# Fitting a minibinder to a response regulator receiver protein

A binder at this site must cover exposed hydrophobic side chains while accommodating the acids and arginines around them. The target was a response regulator receiver protein from Hyphomicrobiales, and the binder a 64-residue minibinder.

Target: MNHPKTVAIVDDDMRLLESLRELLESVGYEVLTYPSGRHLVRSDGVARMDCLITDIGMPRLDGFALERLVGERRPEVPVFLITGRHELAEGRVVGDGMGHRIFRKPFDGQALLTAIDKALNNAERGNG

Starting binder: PPPVTDEEFERVKQEMLAKRAKLLEVLKQGGDASRRYAAYTKFVEVQFNALREEYEAQKREEAA

The two are predicted to dock like this:
Amino acid sequence: MNHPKTVAIVDDDMRLLESLRELLESVGYEVLTYPSGRHLVRSDGVARMDCLITDIGMPRLDGFALERLVGERRPEVPVFLITGRHELAEGRVVGDGMGHRIFRKPFDGQALLTAIDKALNNAERGNG
Amino acid sequence: PPPVTDEEFERVKQEMLAKRAKLLEVLKQGGDASRRYAAYTKFVEVQFNALREEYEAQKREEAA
């Protein structure tokens, strides 16, 4: 049986976290969920994950800081950032996105699934 | 944060209602497709509920 890809999710909104887990599981991913970046970093999740989805508006260790940390340890892992209306209105997410994969709440779950699949397929080809 | 506009709220509400209506149809068929669609619909619903709470609080302040 093929080895499923593992997606890690970091978000302090537990309702969103669980609904996103169910969405990802419904299409065949293994899912790890964390209520904060510290929980992820203190776990074996960084080593196990093939993809990270993280909220950027978290206190203490925000999503940009987490993205940077993951980029140092696992540069091959695609990272998707989720932003709220507050962060967008303040201009924390600027211009052309600067190479970031960013989704604004509320966002289309199908668009996220498509983007994840594309990023994971591109990573395999790029390593090939 | 910017206020939720009536247009934005109505658009997201209609998307949620359309997903729920389609889910009822898909559930009659059963199987894996119905489970996937249920997860998708739940994700939309959770996001709509959060938006609705913000919108309704906003409308109460306007009415006061």

Nothing was tested in the lab, and both the structures and the outcomes came from computational prediction.

Initially, the binder's second helix laid A39, Y40 and F43 against target L23, with binder Q47 hydrogen-bonded to the backbone of target F107. The binder's N-terminal loop ran past target R85 and H86. Each variant was built on, and compared with, the best design so far, the incumbent.

## Q47N and E54F

With Q47N and E54F, predicted binding was weaker. Binder Q47 had rested on target P106 beside its hydrogen bond, and binder E54 had formed a salt bridge with target R85. Asparagine shortens the amide's reach and phenylalanine removes the charge, but the variant could not be placed reliably, so neither explanation could be checked.

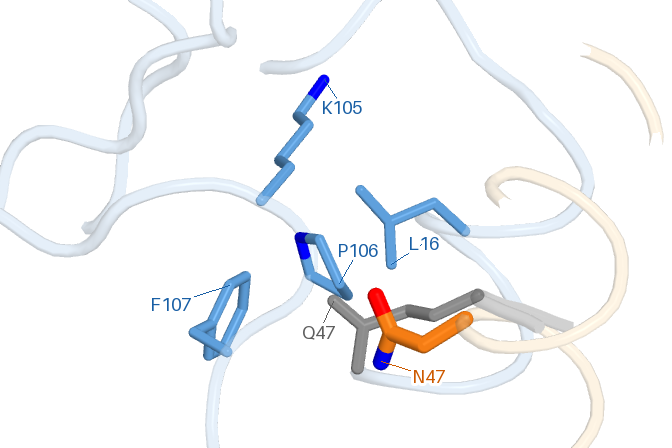
Binder Q47N near target L16, K105, P106 and F107, with the old side chain gray, the new one orange and target residues blue. Here and below, any dashes link polar atoms that lie close in one sampled model; a bond that most other predictions lack is treated as absent in the text.

## Y40R and E54W

Y40R with E54W scored level with the incumbent. Arginine replaced the tyrosine's hydrogen bond to target D108 with a salt bridge, keeping contact with target L23 and Q110 but losing G109. Tryptophan gave up the target R85 salt bridge and leaned on H86. Gains and losses may have cancelled.

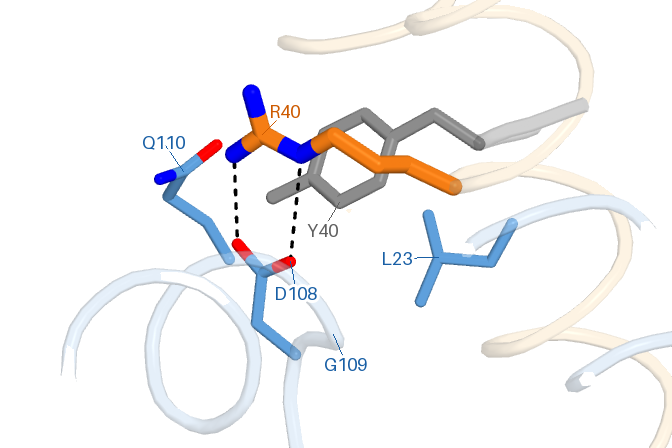
Binder Y40R with target L23, D108, G109 and Q110.

## Y40D and K42P

The modelled interaction got weaker with Y40D and K42P. Aspartate hydrogen-bonded to target Q110 but brought its negative charge close to target D108. Proline removed the lysine's salt bridge to target E22 and probably strained the helix. Either could explain the decline, which a new salt bridge from binder K19 to target D108 did not prevent.

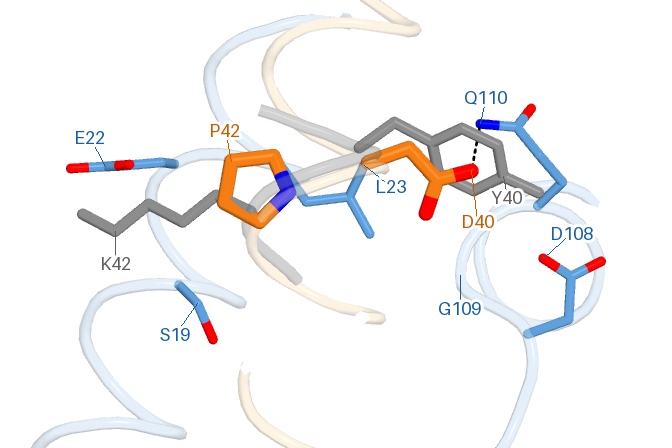
Binder Y40D and K42P with target S19, E22, L23, D108, G109 and Q110.

## V4I

V4I was predicted to boost binding. In the binder's N-terminal loop, valine had only grazed target R85, whereas isoleucine settled against it. Arginine has a hydrocarbon stem beneath its charged tip, and the extra carbon plausibly covered more of it. This variant became the incumbent.

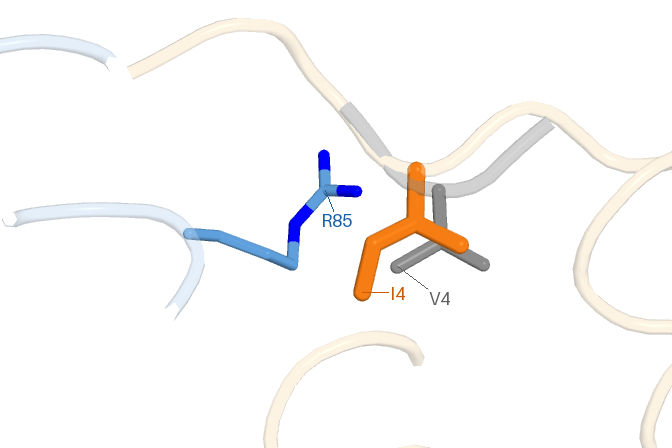
Binder V4I beside target R85.

## R36Y and Q47E

Combining R36Y and Q47E made predicted binding much weaker. Binder R36 had lain against target S26 and V27, and the variant had no dependable pose to compare. Glutamate lacks glutamine's side-chain hydrogen-bond donor and would bring another acid near target D108. Both are plausible liabilities, though the pair did not separate them from the tyrosine's effect.

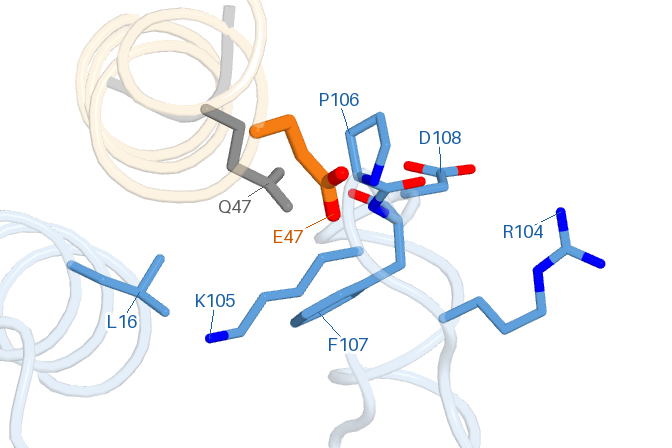
Binder Q47E, laid onto the earlier design's pose, with target L16 and R104 through D108.

## Q47L and E54D

Q47L with E54D scored below the incumbent. Leucine packed against target P106 and F107 but could not make the backbone hydrogen bond, while the shorter aspartate lost the salt bridge to target R85. The added hydrophobic contact apparently failed to compensate for the polar losses.

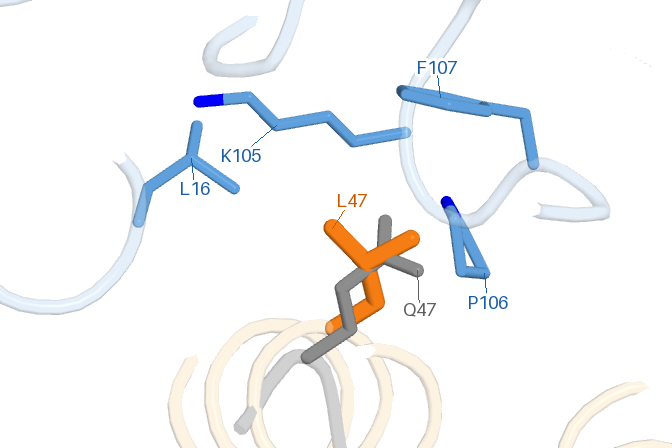
Binder Q47L with target L16, K105, P106 and F107.

## R35K

Predicted binding was essentially unchanged by R35K. The binder's arginine had no persistent partner, and lysine only brushed target S26. Exchanging two long, positive side chains at the rim seemed to matter little.

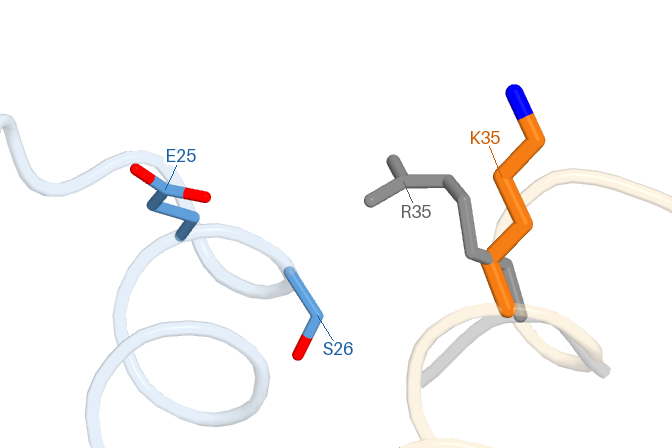
Binder R35K near target E25 and S26.

## E53N and E54R

E53N and E54R together left the modelled interaction about as strong. Binder E53 lost its salt bridge to target R15, and binder E54 its bridge to target R85. Binder L51 gained contact with target P106, while binder P2 lost a backbone hydrogen bond to target R85. The two bridges looked dispensable, perhaps because water competes well for exposed charges. That pointed to position 47 as the likelier cause of the declines with Q47N and Q47L.

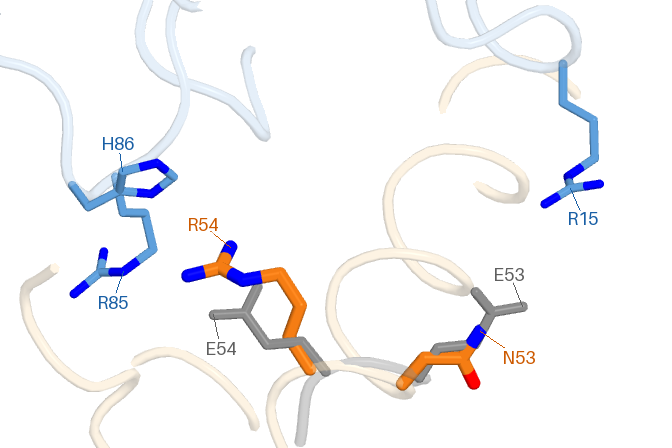
Binder E53N and E54R with target R15, R85 and H86.

## I4M and R36Y

The pairing of I4M and R36Y was expected to enhance affinity. Methionine kept the loop's contact with target R85. Tyrosine packed on target L23 and V27, where arginine had touched S26 and V27, so its ring plausibly suited that hydrophobic surface better. Binder R35 picked up target S26, and binder M16 reached target P106.

Neither mutation could be credited alone, and both entered the incumbent. The tyrosine's presence here also implicated Q47E in the earlier large decline.

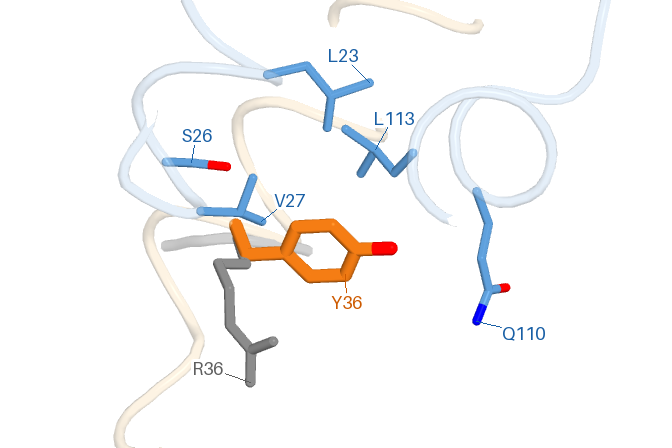
Binder R36Y with target L23, S26, V27, Q110 and L113.

## V26A and Y40M

Predicted binding grew stronger with V26A and Y40M. Position 26, in the binder's first helix, made no lasting target contact before or after. Methionine preserved the tyrosine's packing on target L23, G109 and Q110 while giving up hydrogen bonds to D108 and the Q110 backbone. Binder A39 regained a contact with target L23 lost in the previous step.

A flexible side chain may have let the helix seat better, although an indirect effect of the alanine could not be excluded. Both mutations were carried forward.

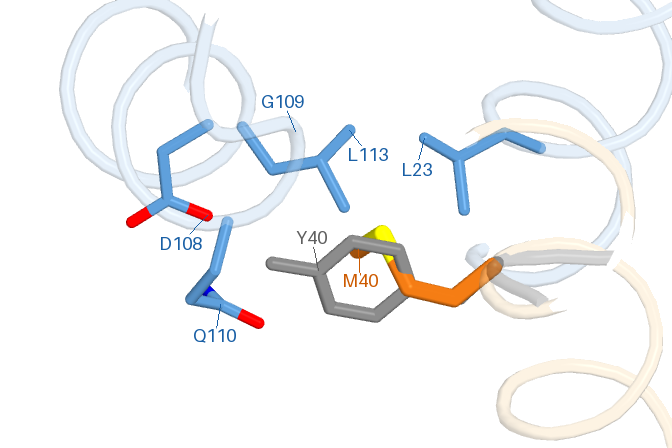
Binder Y40M with target L23, D108, G109, Q110 and L113.

## L51D

L51D made no appreciable difference to predicted binding. The binder traded leucine's packing on target P106 for a salt bridge to target R85, and binder P2 lost its backbone hydrogen bond to that arginine. The exchange appeared roughly even.

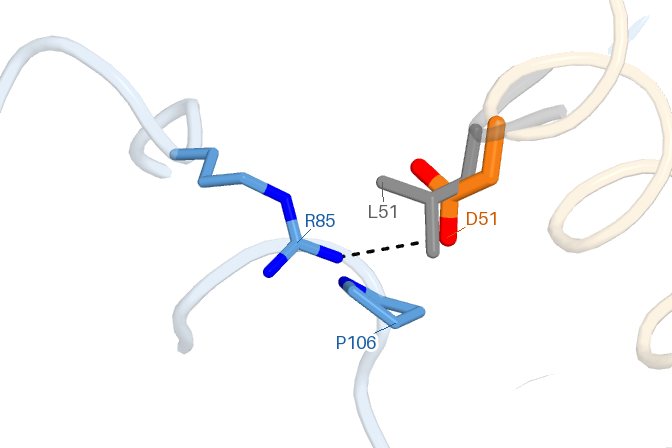
Binder L51D with target R85 and P106.

## F43L and E62Q

A variant carrying F43L and E62Q scored about the same as the incumbent. Binder position 62 stayed clear of the target. Phenylalanine had touched target L16, S19, L20, L23, F107 and G109, of which leucine kept only S19, L20 and F107. Binder V46 and Q47 gained packing on target L16 and F107 respectively, perhaps compensating for the smaller side chain.

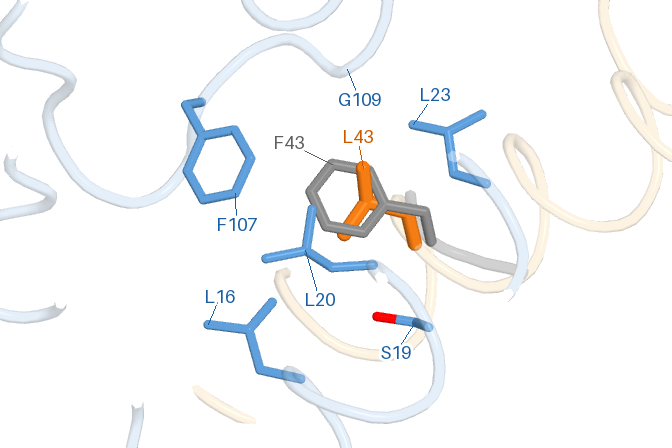
Binder F43L with target L16, S19, L20, L23, F107 and G109.

## V46T and E53N

The modelled interaction held steady with V46T and E53N. Threonine, branched like valine and similar in size, kept the packing on target R15 and S19, whose polar groups could presumably tolerate a hydroxyl. Losing binder E53's salt bridge to target R15 again carried no evident cost.

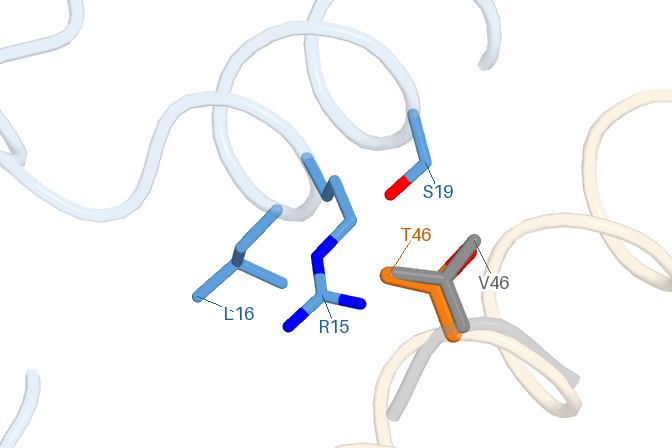
Binder V46T with target R15, L16 and S19.

## Q47F and E54Y

Q47F and E54Y were predicted to diminish binding sharply, and no trustworthy pose emerged. Binder E54 by then only skimmed target R85, so it had little to lose. Suspicion fell mainly on the phenylalanine, which could not reproduce the hydrogen bond to target F107 and might have crowded P106.

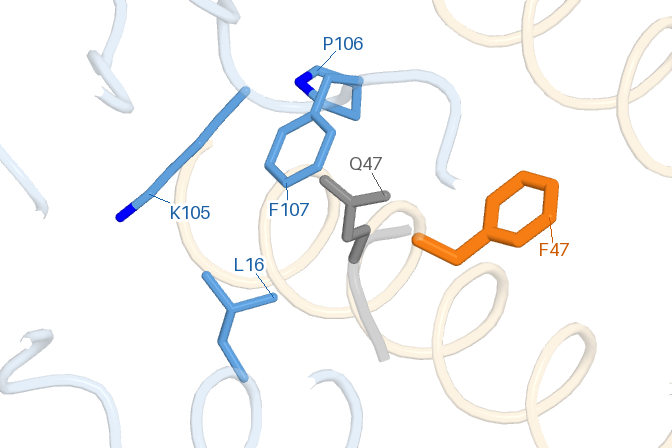
Binder Q47F, laid onto the earlier design's pose, with target L16, K105, P106 and F107.

## M16L

M16L left expected affinity much as it was. In the binder's first helix, methionine had no stable target contact, and leucine just reached target P106. Binder V46 also picked up target L16, without detectable benefit.

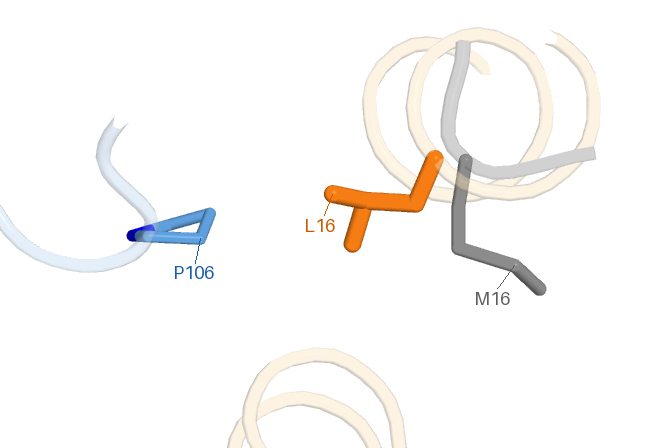
Binder M16L near target P106.

## M4I and F43L

With M4I and F43L, predicted binding was comparable to the incumbent's. Isoleucine packed on target R85 as methionine had, and leucine again lost target L16, L23 and G109. Since F43L had appeared neutral before, the two residues at binder position 4 looked interchangeable, hinting that R36Y had driven the gain seen alongside I4M.

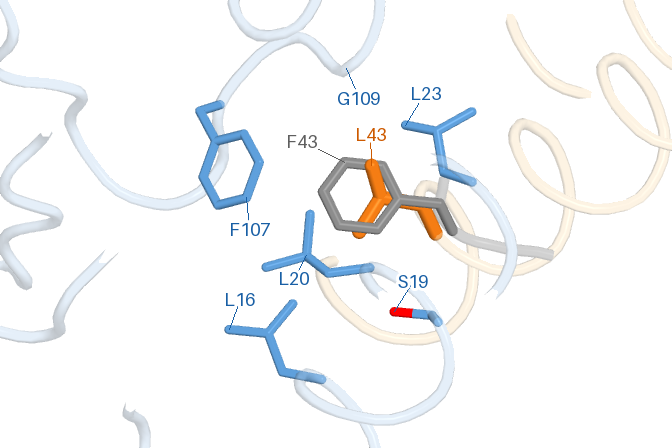
Binder F43L among target L16, S19, L20, L23, F107 and G109.

## P3E and F43L

P3E with F43L neither raised nor lowered predicted binding appreciably. Glutamate, like proline, made only glancing contact with target R85 and formed no salt bridge, while binder P2 lost its hydrogen bond there. Leucine retained the same reduced footprint, again accompanied by binder Q47 packing on target F107.

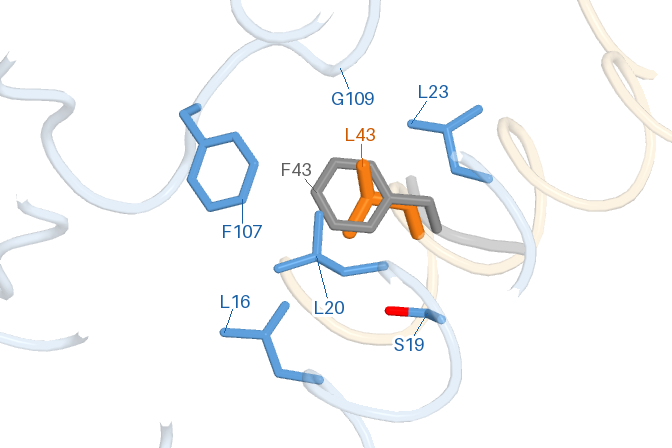
Binder F43L against target L16, S19, L20, L23, F107 and G109.

## V4M, V26A, R36Y and Y40M

The best design overall carried these four mutations and scored far above the start, with a confidently modelled interface. In it, binder Y36 also hydrogen-bonded to target Q110.

Final binder: PPPMTDEEFERVKQEMLAKRAKLLEALKQGGDASRYYAAMTKFVEVQFNALREEYEAQKREEAA

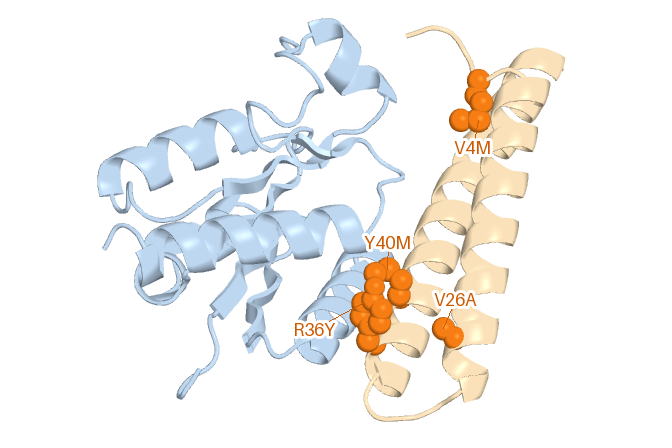
The final complex, with the target pale blue, the binder pale orange and side chains that differ from the start as orange spheres.

## What this target wants from a binder

The predictions favored a helix that covered the hydrophobic surface around target L23. That meant tyrosine at binder position 36, methionine at 40 and a substantial hydrophobic residue at 43, where phenylalanine reached furthest but leucine served comparably. Valine or threonine suited binder position 46, and isoleucine or methionine at binder position 4 covered target R85.

They also favored keeping binder Q47, whose amide reached the backbone of target F107. Every variant replacing it had weaker predicted binding, although each carried a second mutation. An acid at binder position 40, beside target D108, and proline at binder position 42, where lysine paired with target E22, were unfavorable together and best avoided. The peripheral salt bridges to target R15 and R85 appeared optional.